The target is DOPA 4,5-dioxygenase from Dikarya: MADPSLYTYPSPLKGYEDLPTLPDEKNDSGPNAKSYINPPSATKSSAYTQFPSPITNGTRGGFDIHIYFQQTSESQTTYAKQLHERIRREFPELRVYSLFERPIGPHPIGMFEVNVFTPEQFGAFVSWLVVWRGPLSALVHPNTGEDLRDHSQRATWLGQPFPLDLGLLRELTSKA

The starting binder was a nanobody, numbered sequentially like the target: EVQLVESGGGLVQAGGSLRLSCVASGITFNPYLQAWYRQPPGNERDWVATIYKGFPTYADSVKGRFTVSRDNAKNTLYLQMNSLEPEDTATYYCWDDDNKIWGQGTLVTVSS

Backbone model:
């Protein structure tokens, strides 16, 4: 039977159901004009300092970022190697893996992987990558222990998405 | 500083089994990709099996007979070899892609 959890989601208001109605008041002018005036909070969201559940943030970090290149294209391969070096120079604290110039695991073309361990690293690296990825696509997925969902329903792409070998992930998930 | 040491090789009759071990020192975390290769006498080193983040893959010649696994607590890569054939005779090498290093090798001889 197909796994219906890939198509259902908990309510984003879980835990907030009994709170007062939010005000409709908006900022009148200035750089925030037409945005809502939000009620203040005594504390910032924990999401600023910790990845939210169900992200495990274990030895592989909270997110894997896979940067893809068509390994048969000299220009894409050159760009990927240059980007790989630039990431290592710009973000020496991040875990950066070797380039694979062939498919491996669920990845259909050449790629390399970067792990991020904190919301601060995620915010800095992902925003930087939006600017510097050039012609290359990137897959951003969390680590939650549910590999199939992490590479599908929970995946985010920068640039053109590529089809992953989800059959491989389904096979390994059923054995776990 | 980083070293891979294979063990478990030896002489075995056709149809038999062996388990190879590869113990890593100087690396104590999250191995990304490790592999087994083998070099038959007088031939080039051939790929046998890879483990990529828990995803094993195998050369066609060993699929169904060999199993690669990893024990992170012991920092050890394994190759379980079943239904051994004389063609499996080779020196078996461990490869760690993260550090780009080979082990010293362990000899497996399968007699007919």
């Amino acid at each position: 039977m197909a796994d219906p959890s890939l198509y259902t989601y908990p309510s984003p208001l879980k835990g907030y159901e009994d709170l007062p109605t939010l005000p409709d008041e908006k900022n009148d002018s200035g750089p925030n004009a037409k945005s809502y005036i939000n009620p203040p909070s005594a504390t910032k969201s924990s999401a600023y300092t910790q990845f939210p559940s169900p992200i495990t943030n274990g030895t592989r970090g909270g997110f894997d970022i896979h940067i893809y290149f068509q390994q048969t294209s000299e220009s894409q391969t050159t760009y990927a190697k240059q980007l790989h070096e630039r990431i290592r120079r710009e973000f020496p604290e991040l875990r950066v893996y070797s380039l694979f110039e062939r498919p491996i695991g669920p990845h259909p073309i050449g790629m390399f992987e970067v792990n991020v361990f904190t919301p601060e690293q995620f915010g800095a690296f992902v925003s930087w990558l939006v600017v510097w990825r050039g012609p290359l696509s990137a897959l951003v997925h969390p680590n939650t222990g549910e590999d199939l969902r992490d590479h599908s329903q929970r995946a985010t792409w920068l640039g053109q998405p590529f089809p992953l070998d989800l059959g491989l992930l389904r096979e390994l998930t059923s054995k776990a | 500083e980083v070293q891979l040491v294979e063990s478990g090789g030896g002489l075995v009759q056709a149809g038999g089994s062996l388990r190879l071990s590869c113990v890593a020192s100087g690396i104590t975390f999250n191995p990304y990709l490790q592999a087994w290769y083998r070099q038959p006498p007088g031939n080039e080193r051939d790929w046998v099996a890879t483990i990529y983040k828990g995803f094993p893959t195998y050369a066609d010649s060993v699929k169904g007979r060999f199993t690669v696994s990893r024990d992170n607590a012991k920092n050890t890569l394994y190759l379980q070899m079943n239904s051994l054939e004389p063609e499996d005779t080779a020196t078996y090498y461990c490869w760690d892609d993260d550090n780009k290093i080979w082990g010293q090798g362990t000899l497996v001889t399968v007699s007919s």

Each effect reported here comes from a computed assessment of a predicted structure, so neither structures nor outcomes were measured.

## Mutant 1: Y52R

The binder's Y52, in CDR2, lay against target I104, P106, H107 and M111 and hydrogen-bonded to H107. With arginine there, predicted affinity fell, and the nanobody could no longer be placed reliably. A flexible, charged side chain was probably a poor substitute for a ring on this largely nonpolar patch. The starting design remained the template, the best design so far and the basis for the next mutant.

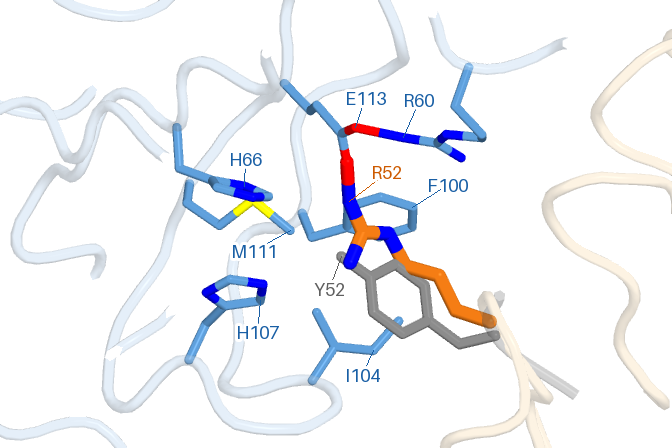
Y52R, with the old side chain in gray, the new one in orange and target residues, including I104, H107 and M111, in blue. Each close-up shows one of several predicted models, with close polar atoms joined by dashes; some don't hold up in repeat predictions, and the text doesn't count them.

## Mutant 2: P56G

P56 in CDR2 only grazed target L172. Changing it to glycine was predicted to be neutral. G56 had no stable contact with the target, suggesting that the proline ring had contributed little, and the template kept P56.

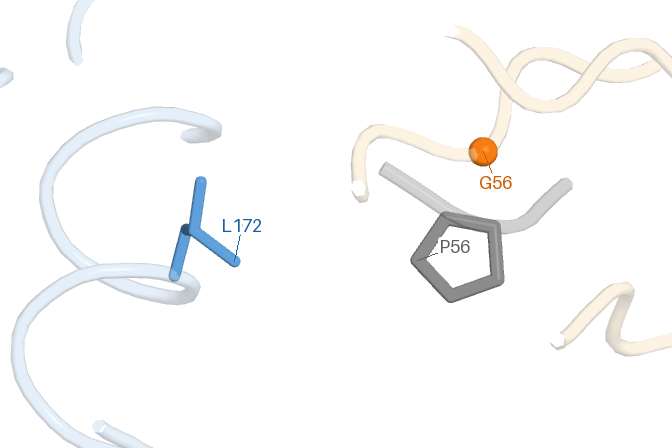
P56G beside target L172.

## Mutant 3: Y32H/D98M

Y32 in CDR1 rested on target Y97 and F100, while D98 in CDR3 just brushed target Y97. Together, the substitutions were predicted to be beneficial, and both entered the template.

H32 kept both aromatic partners and added a hydrogen bond to target E113, while M98 packed against target R95 and Y97. Elsewhere, binder N30 reached target Y97 and binder L33 lost target I104. The gain could have come from the hydrogen bond, the extra packing or both.

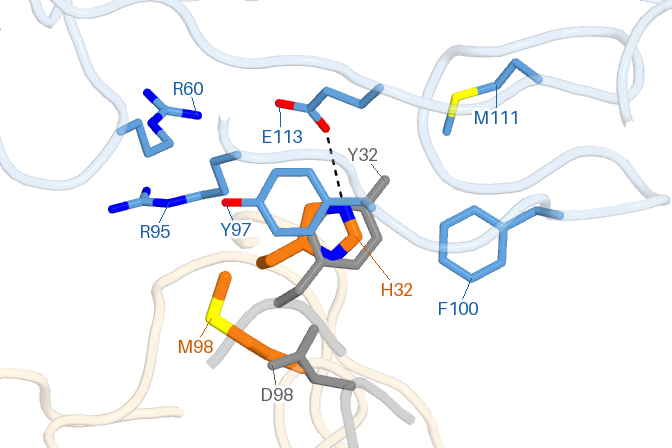
Y32H/D98M with target residues including R95, Y97, F100 and E113.

## Mutant 4: Y52V/F55N

This mutant replaced two CDR2 rings. Y52 touched target I104, G105, H107 and M111, and F55 covered target G105, P106, L168, L169 and L172. Predicted affinity fell sharply, and the template stayed as it was. No reliable binding arrangement emerged, probably because much nonpolar packing was gone, though the pair did not reveal each substitution's share.

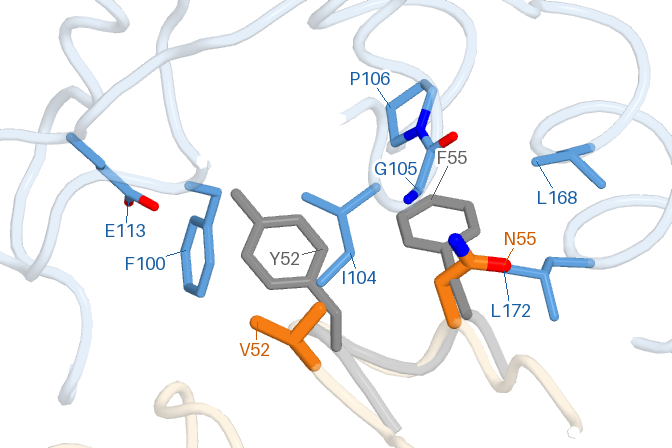
Y52V/F55N laid onto the earlier design's pose, near target I104, P106, L168 and L172.

## Mutant 5: T57D

T57 in CDR2 had no consistent partner on the target. Aspartate was predicted to be helpful and was carried forward.

D57 formed a salt bridge with target R102, so the likely benefit was a new charge pair at a previously idle position. Binder W47, in the framework, also settled against target R102, and binder T50 against target I104, while binder N30 lost target Y97.

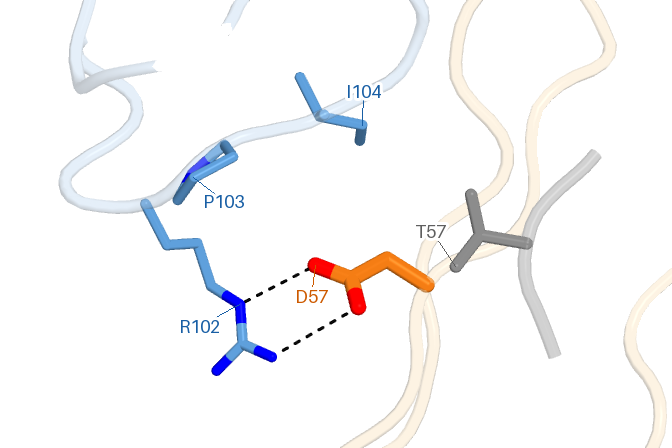
T57D beside target R102, P103 and I104.

## Mutant 6: H32I

The binder's H32 contacted target Y97 and F100 and hydrogen-bonded to target E113. Predicted affinity rose with isoleucine, which joined the template.

I32 packed against target R60 and Y97. Binder L33 gained target Y97 and binder D97 gained target S98, while binder T50 left target I104. The histidine's hydrogen bond was apparently dispensable, and a branched nonpolar side chain may have let the neighboring residues fit better.

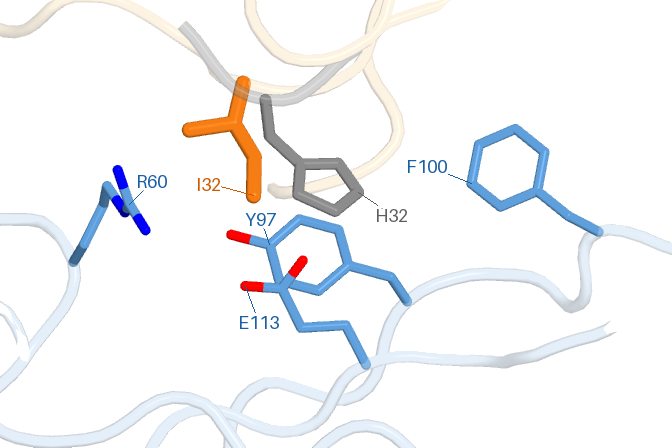
H32I among target R60, Y97, F100 and E113.

## Mutant 7: Y52S

In this template, binder Y52 sat against target F100, I104, H107 and M111, with a hydrogen bond to target E113. Serine was predicted to be strongly deleterious and was not kept. The binder's placement became uncertain. Serine retains a hydroxyl, but it is probably too short to reach the same partner or fill the ring's space.

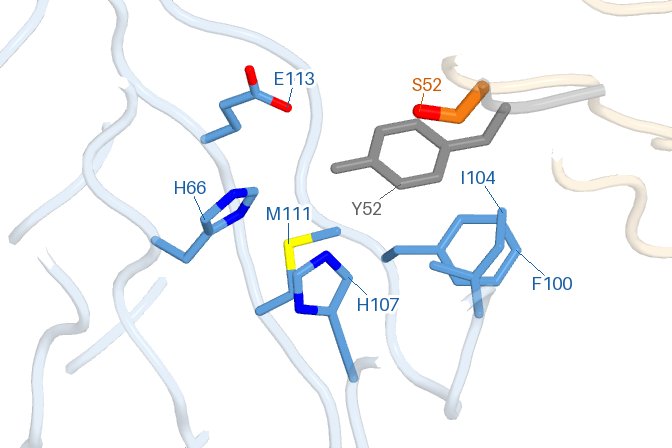
Y52S with target residues including F100, I104, M111 and E113.

## Mutant 8: Y52V

Here valine alone replaced the same tyrosine, with its nonpolar contacts and its bond to target E113. Predicted affinity decreased steeply, leaving the template unchanged. No dependable pose was found, which suggests that nonpolar character is not enough without the tyrosine's reach and flat shape.

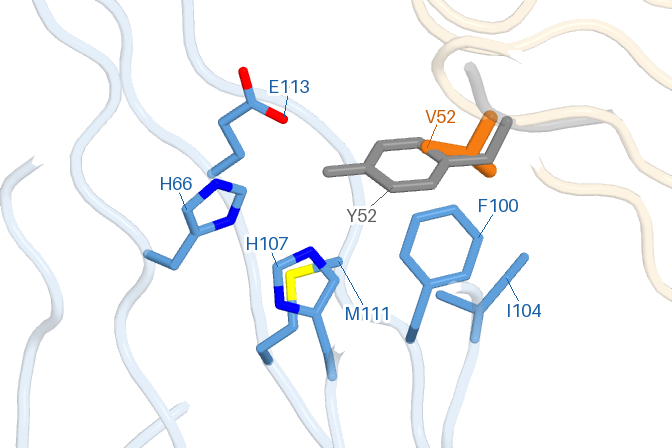
Y52V near target F100, I104, H107 and M111.

## Mutant 9: L33F

L33 in CDR1 leaned on target Y97 and F100. Phenylalanine increased predicted affinity and became part of the template. F33 held both contacts and added target S98. Its broader, flat side chain probably covered this aromatic stretch more fully than leucine could.

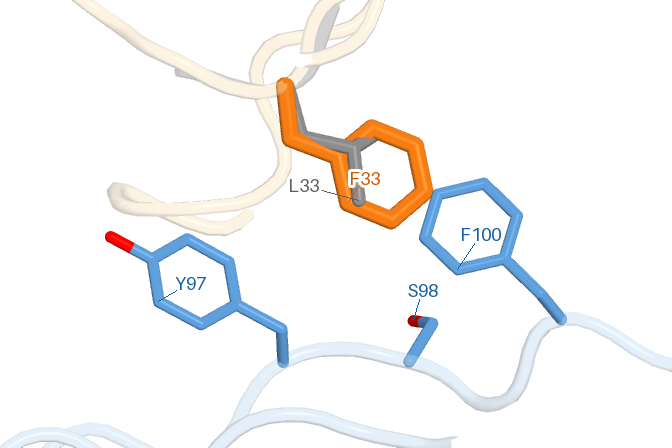
L33F against target Y97, S98 and F100.

## Mutant 10: K53R/M98D

K53 in CDR2 formed salt bridges with target D64 and E113, but also pressed against the like-charged target R60. M98 in CDR3 lay on target R95 and Y97. The pair was predicted to be beneficial and was adopted, returning position 98 to its starting residue.

R53 kept both salt bridges without crowding target R60. D98 now formed a salt bridge with that arginine, and it both touched and hydrogen-bonded to target Y97. Binder F29 shifted from target T59 to R60. Better charge matching around target R60 is a plausible explanation, but neither substitution was tested alone.

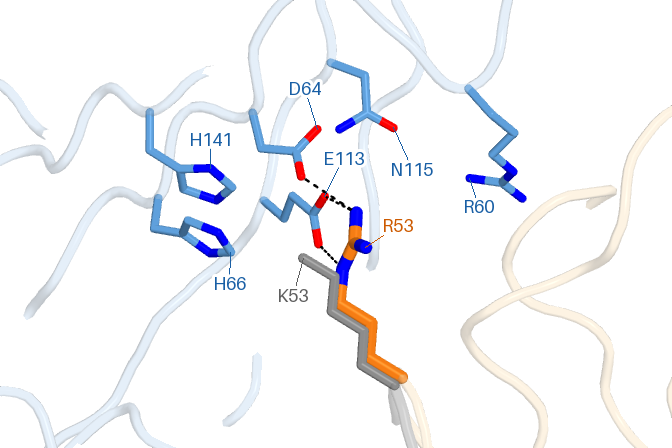
K53R with target residues including R60, D64 and E113.

## Mutant 11: Y52P/F55L

Binder Y52 contacted target F100, I104, M111 and E113, while binder F55 spanned target G105, P106 and the helical L168, L169 and L172. This combination was predicted to be very harmful and was dropped. The mutant had no convincing placement. Proline removes the aromatic ring and constrains the backbone, which might suffice to explain the loss, so the effect of leucine at 55 remained unknown.

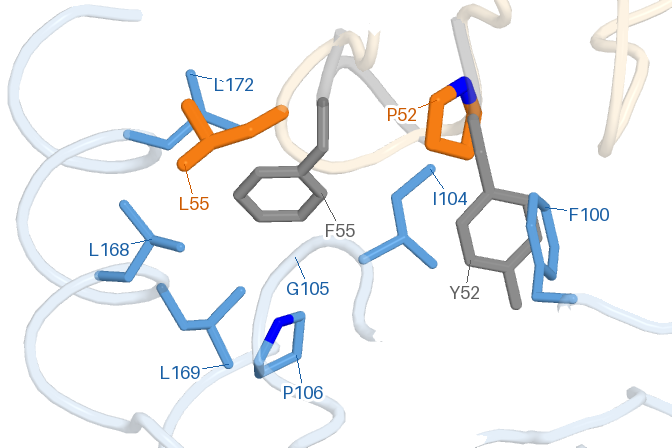
Y52P/F55L laid onto the earlier design's pose, near target F100, I104, L168 and L172.

## Mutant 12: Y52W

Tryptophan put a larger ring where binder Y52 met target F100, I104 and M111 and bonded to E113. Predicted affinity decreased, though less than with serine or valine, and the template kept tyrosine.

W52 packed against target F100, I104, P106 and H107, but lacked the M111 contact and the E113 hydrogen bond. Binder F29 lost its contact with target R60, as did the salt bridge from binder D98. A large ring seemed to preserve the pose without reproducing tyrosine's fit, even though binder D57 gained packing against target R102.

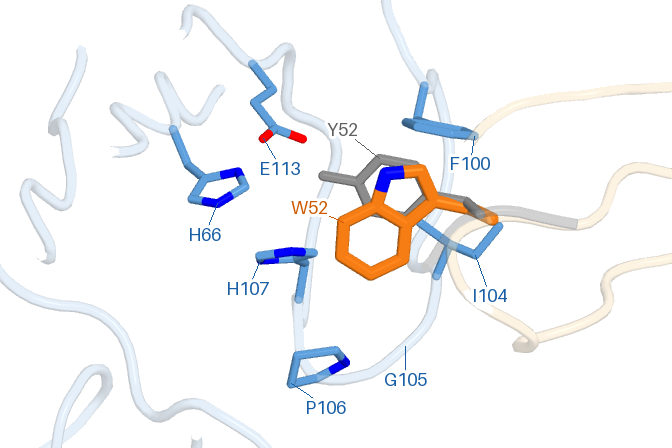
Y52W among target residues including F100, I104, P106 and H107.

## Mutant 13: Q34T/D57S

Q34 in CDR1 made no lasting target contact, whereas binder D57 paired with target R102. A large fall in predicted affinity followed, and neither substitution was retained.

T34 also stayed clear of the target, and S57 only skimmed target I104. Binder F29 and D97 lost their packing against target R60 and S98, respectively. Losing the salt bridge is a likely cause, in line with mutant 5, but an indirect effect of Q34T cannot be excluded.

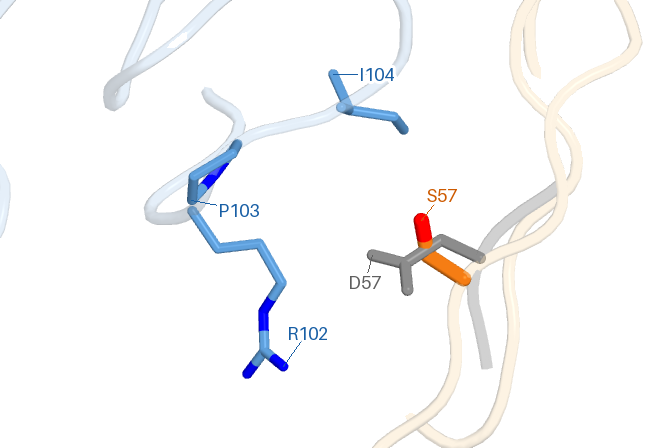
D57S beside target R102, P103 and I104.

## Mutant 14: F33G

The binder's F33 covered target Y97, S98 and F100. Glycine was predicted to be severely deleterious, so F33 stayed. G33 made no stable contact, and binder F29, D97 and D98 also lost interactions with target R60 or S98. The ring may therefore brace neighboring contacts, and glycine's flexibility could have added to the damage.

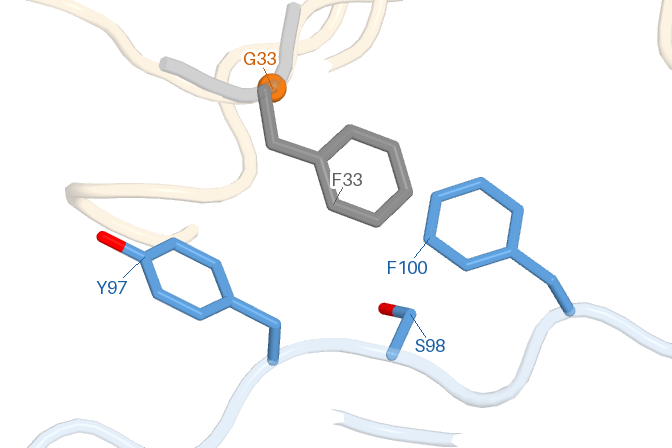
F33G beside target Y97, S98 and F100.

## Mutant 15: F33L

This substitution restored the starting leucine in place of the ring over target Y97, S98 and F100. It was predicted to be harmful, though less so than glycine, and was not adopted.

L33 still touched target Y97 and F100 but missed S98. Binder D97 lost its packing there too, and binder K100 lost a hydrogen bond to the backbone of target V96. The order of phenylalanine, leucine and glycine suggests that coverage matters at this position.

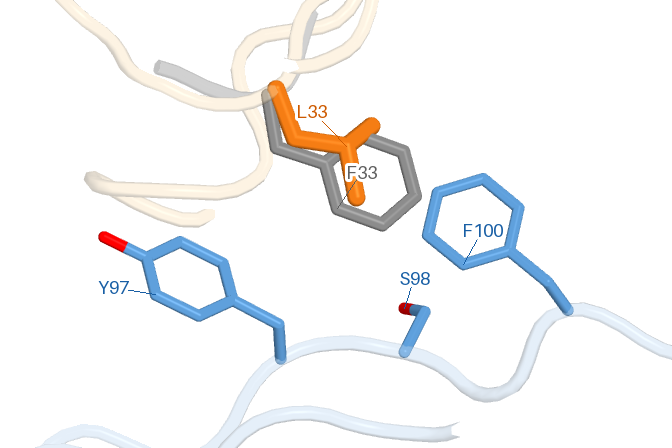
F33L with target Y97, S98 and F100.

## Mutant 16: I32Y/K100S

Binder I32 rested on target Y97, and K100 in CDR3 hydrogen-bonded to the backbone of target V96. Predicted affinity fell substantially, and the template was unchanged.

Y32 only grazed target R60, and S100 had no steady partner. Binder F33 lost target Y97 and S98, and binder F29 lost target R60, although binder Y52 and R53 gained contacts with target H107 and R60, respectively. The bulkier tyrosine may have displaced CDR1, the serine may have released CDR3, or both.

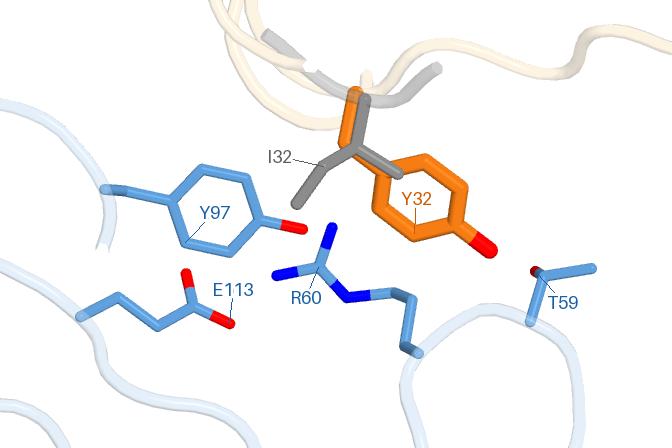
I32Y among target T59, R60, Y97 and E113.

## What this target wants from a binder

The best design was mutant 10, which differed from the start by Y32I/L33F/K53R/T57D. Its predicted affinity was far higher, and its interface was modelled with confidence.

Final sequence: EVQLVESGGGLVQAGGSLRLSCVASGITFNPIFQAWYRQPPGNERDWVATIYRGFPDYADSVKGRFTVSRDNAKNTLYLQMNSLEPEDTATYYCWDDDNKIWGQGTLVTVSS

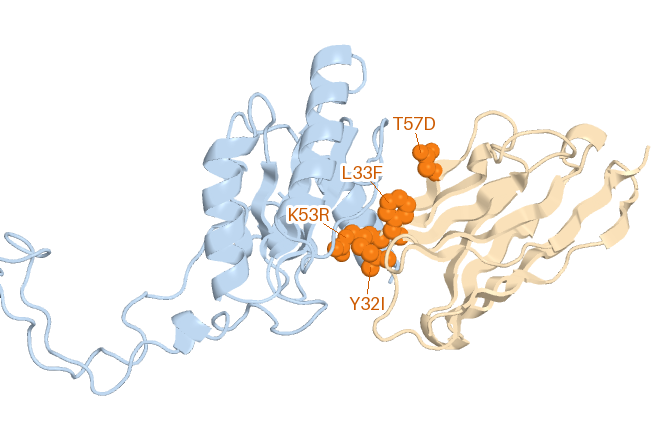
The whole final complex, with the target in pale blue, the binder in pale orange and the side chains that differ from the start as orange spheres.

The predictions favor an aromatic core on the binder. Tyrosine at 52 packed against target F100, I104 and M111 while bonding to E113, and it outperformed every replacement tried. Phenylalanine at 33 covered target Y97, S98 and F100, with isoleucine preferred to histidine next door at 32. Binder F55 lay across the target's helical leucines, although its contribution was never isolated.

Around that core, they favor complementary charges, most clearly aspartate at 57 facing target R102. Arginine at 53, facing target D64 and E113, and aspartate at 98, facing target R60, were supported as a pair. Binder D97 and K100 added hydrogen bonds to target S98 and V96.

The predictions argue against a small, charged or oversized side chain at binder position 52, and against shrinking 33. With less certainty, because the substitutions came in pairs, they also discourage giving up the acid at 57, the ring at 55 or the lysine at 100, or returning tyrosine to 32.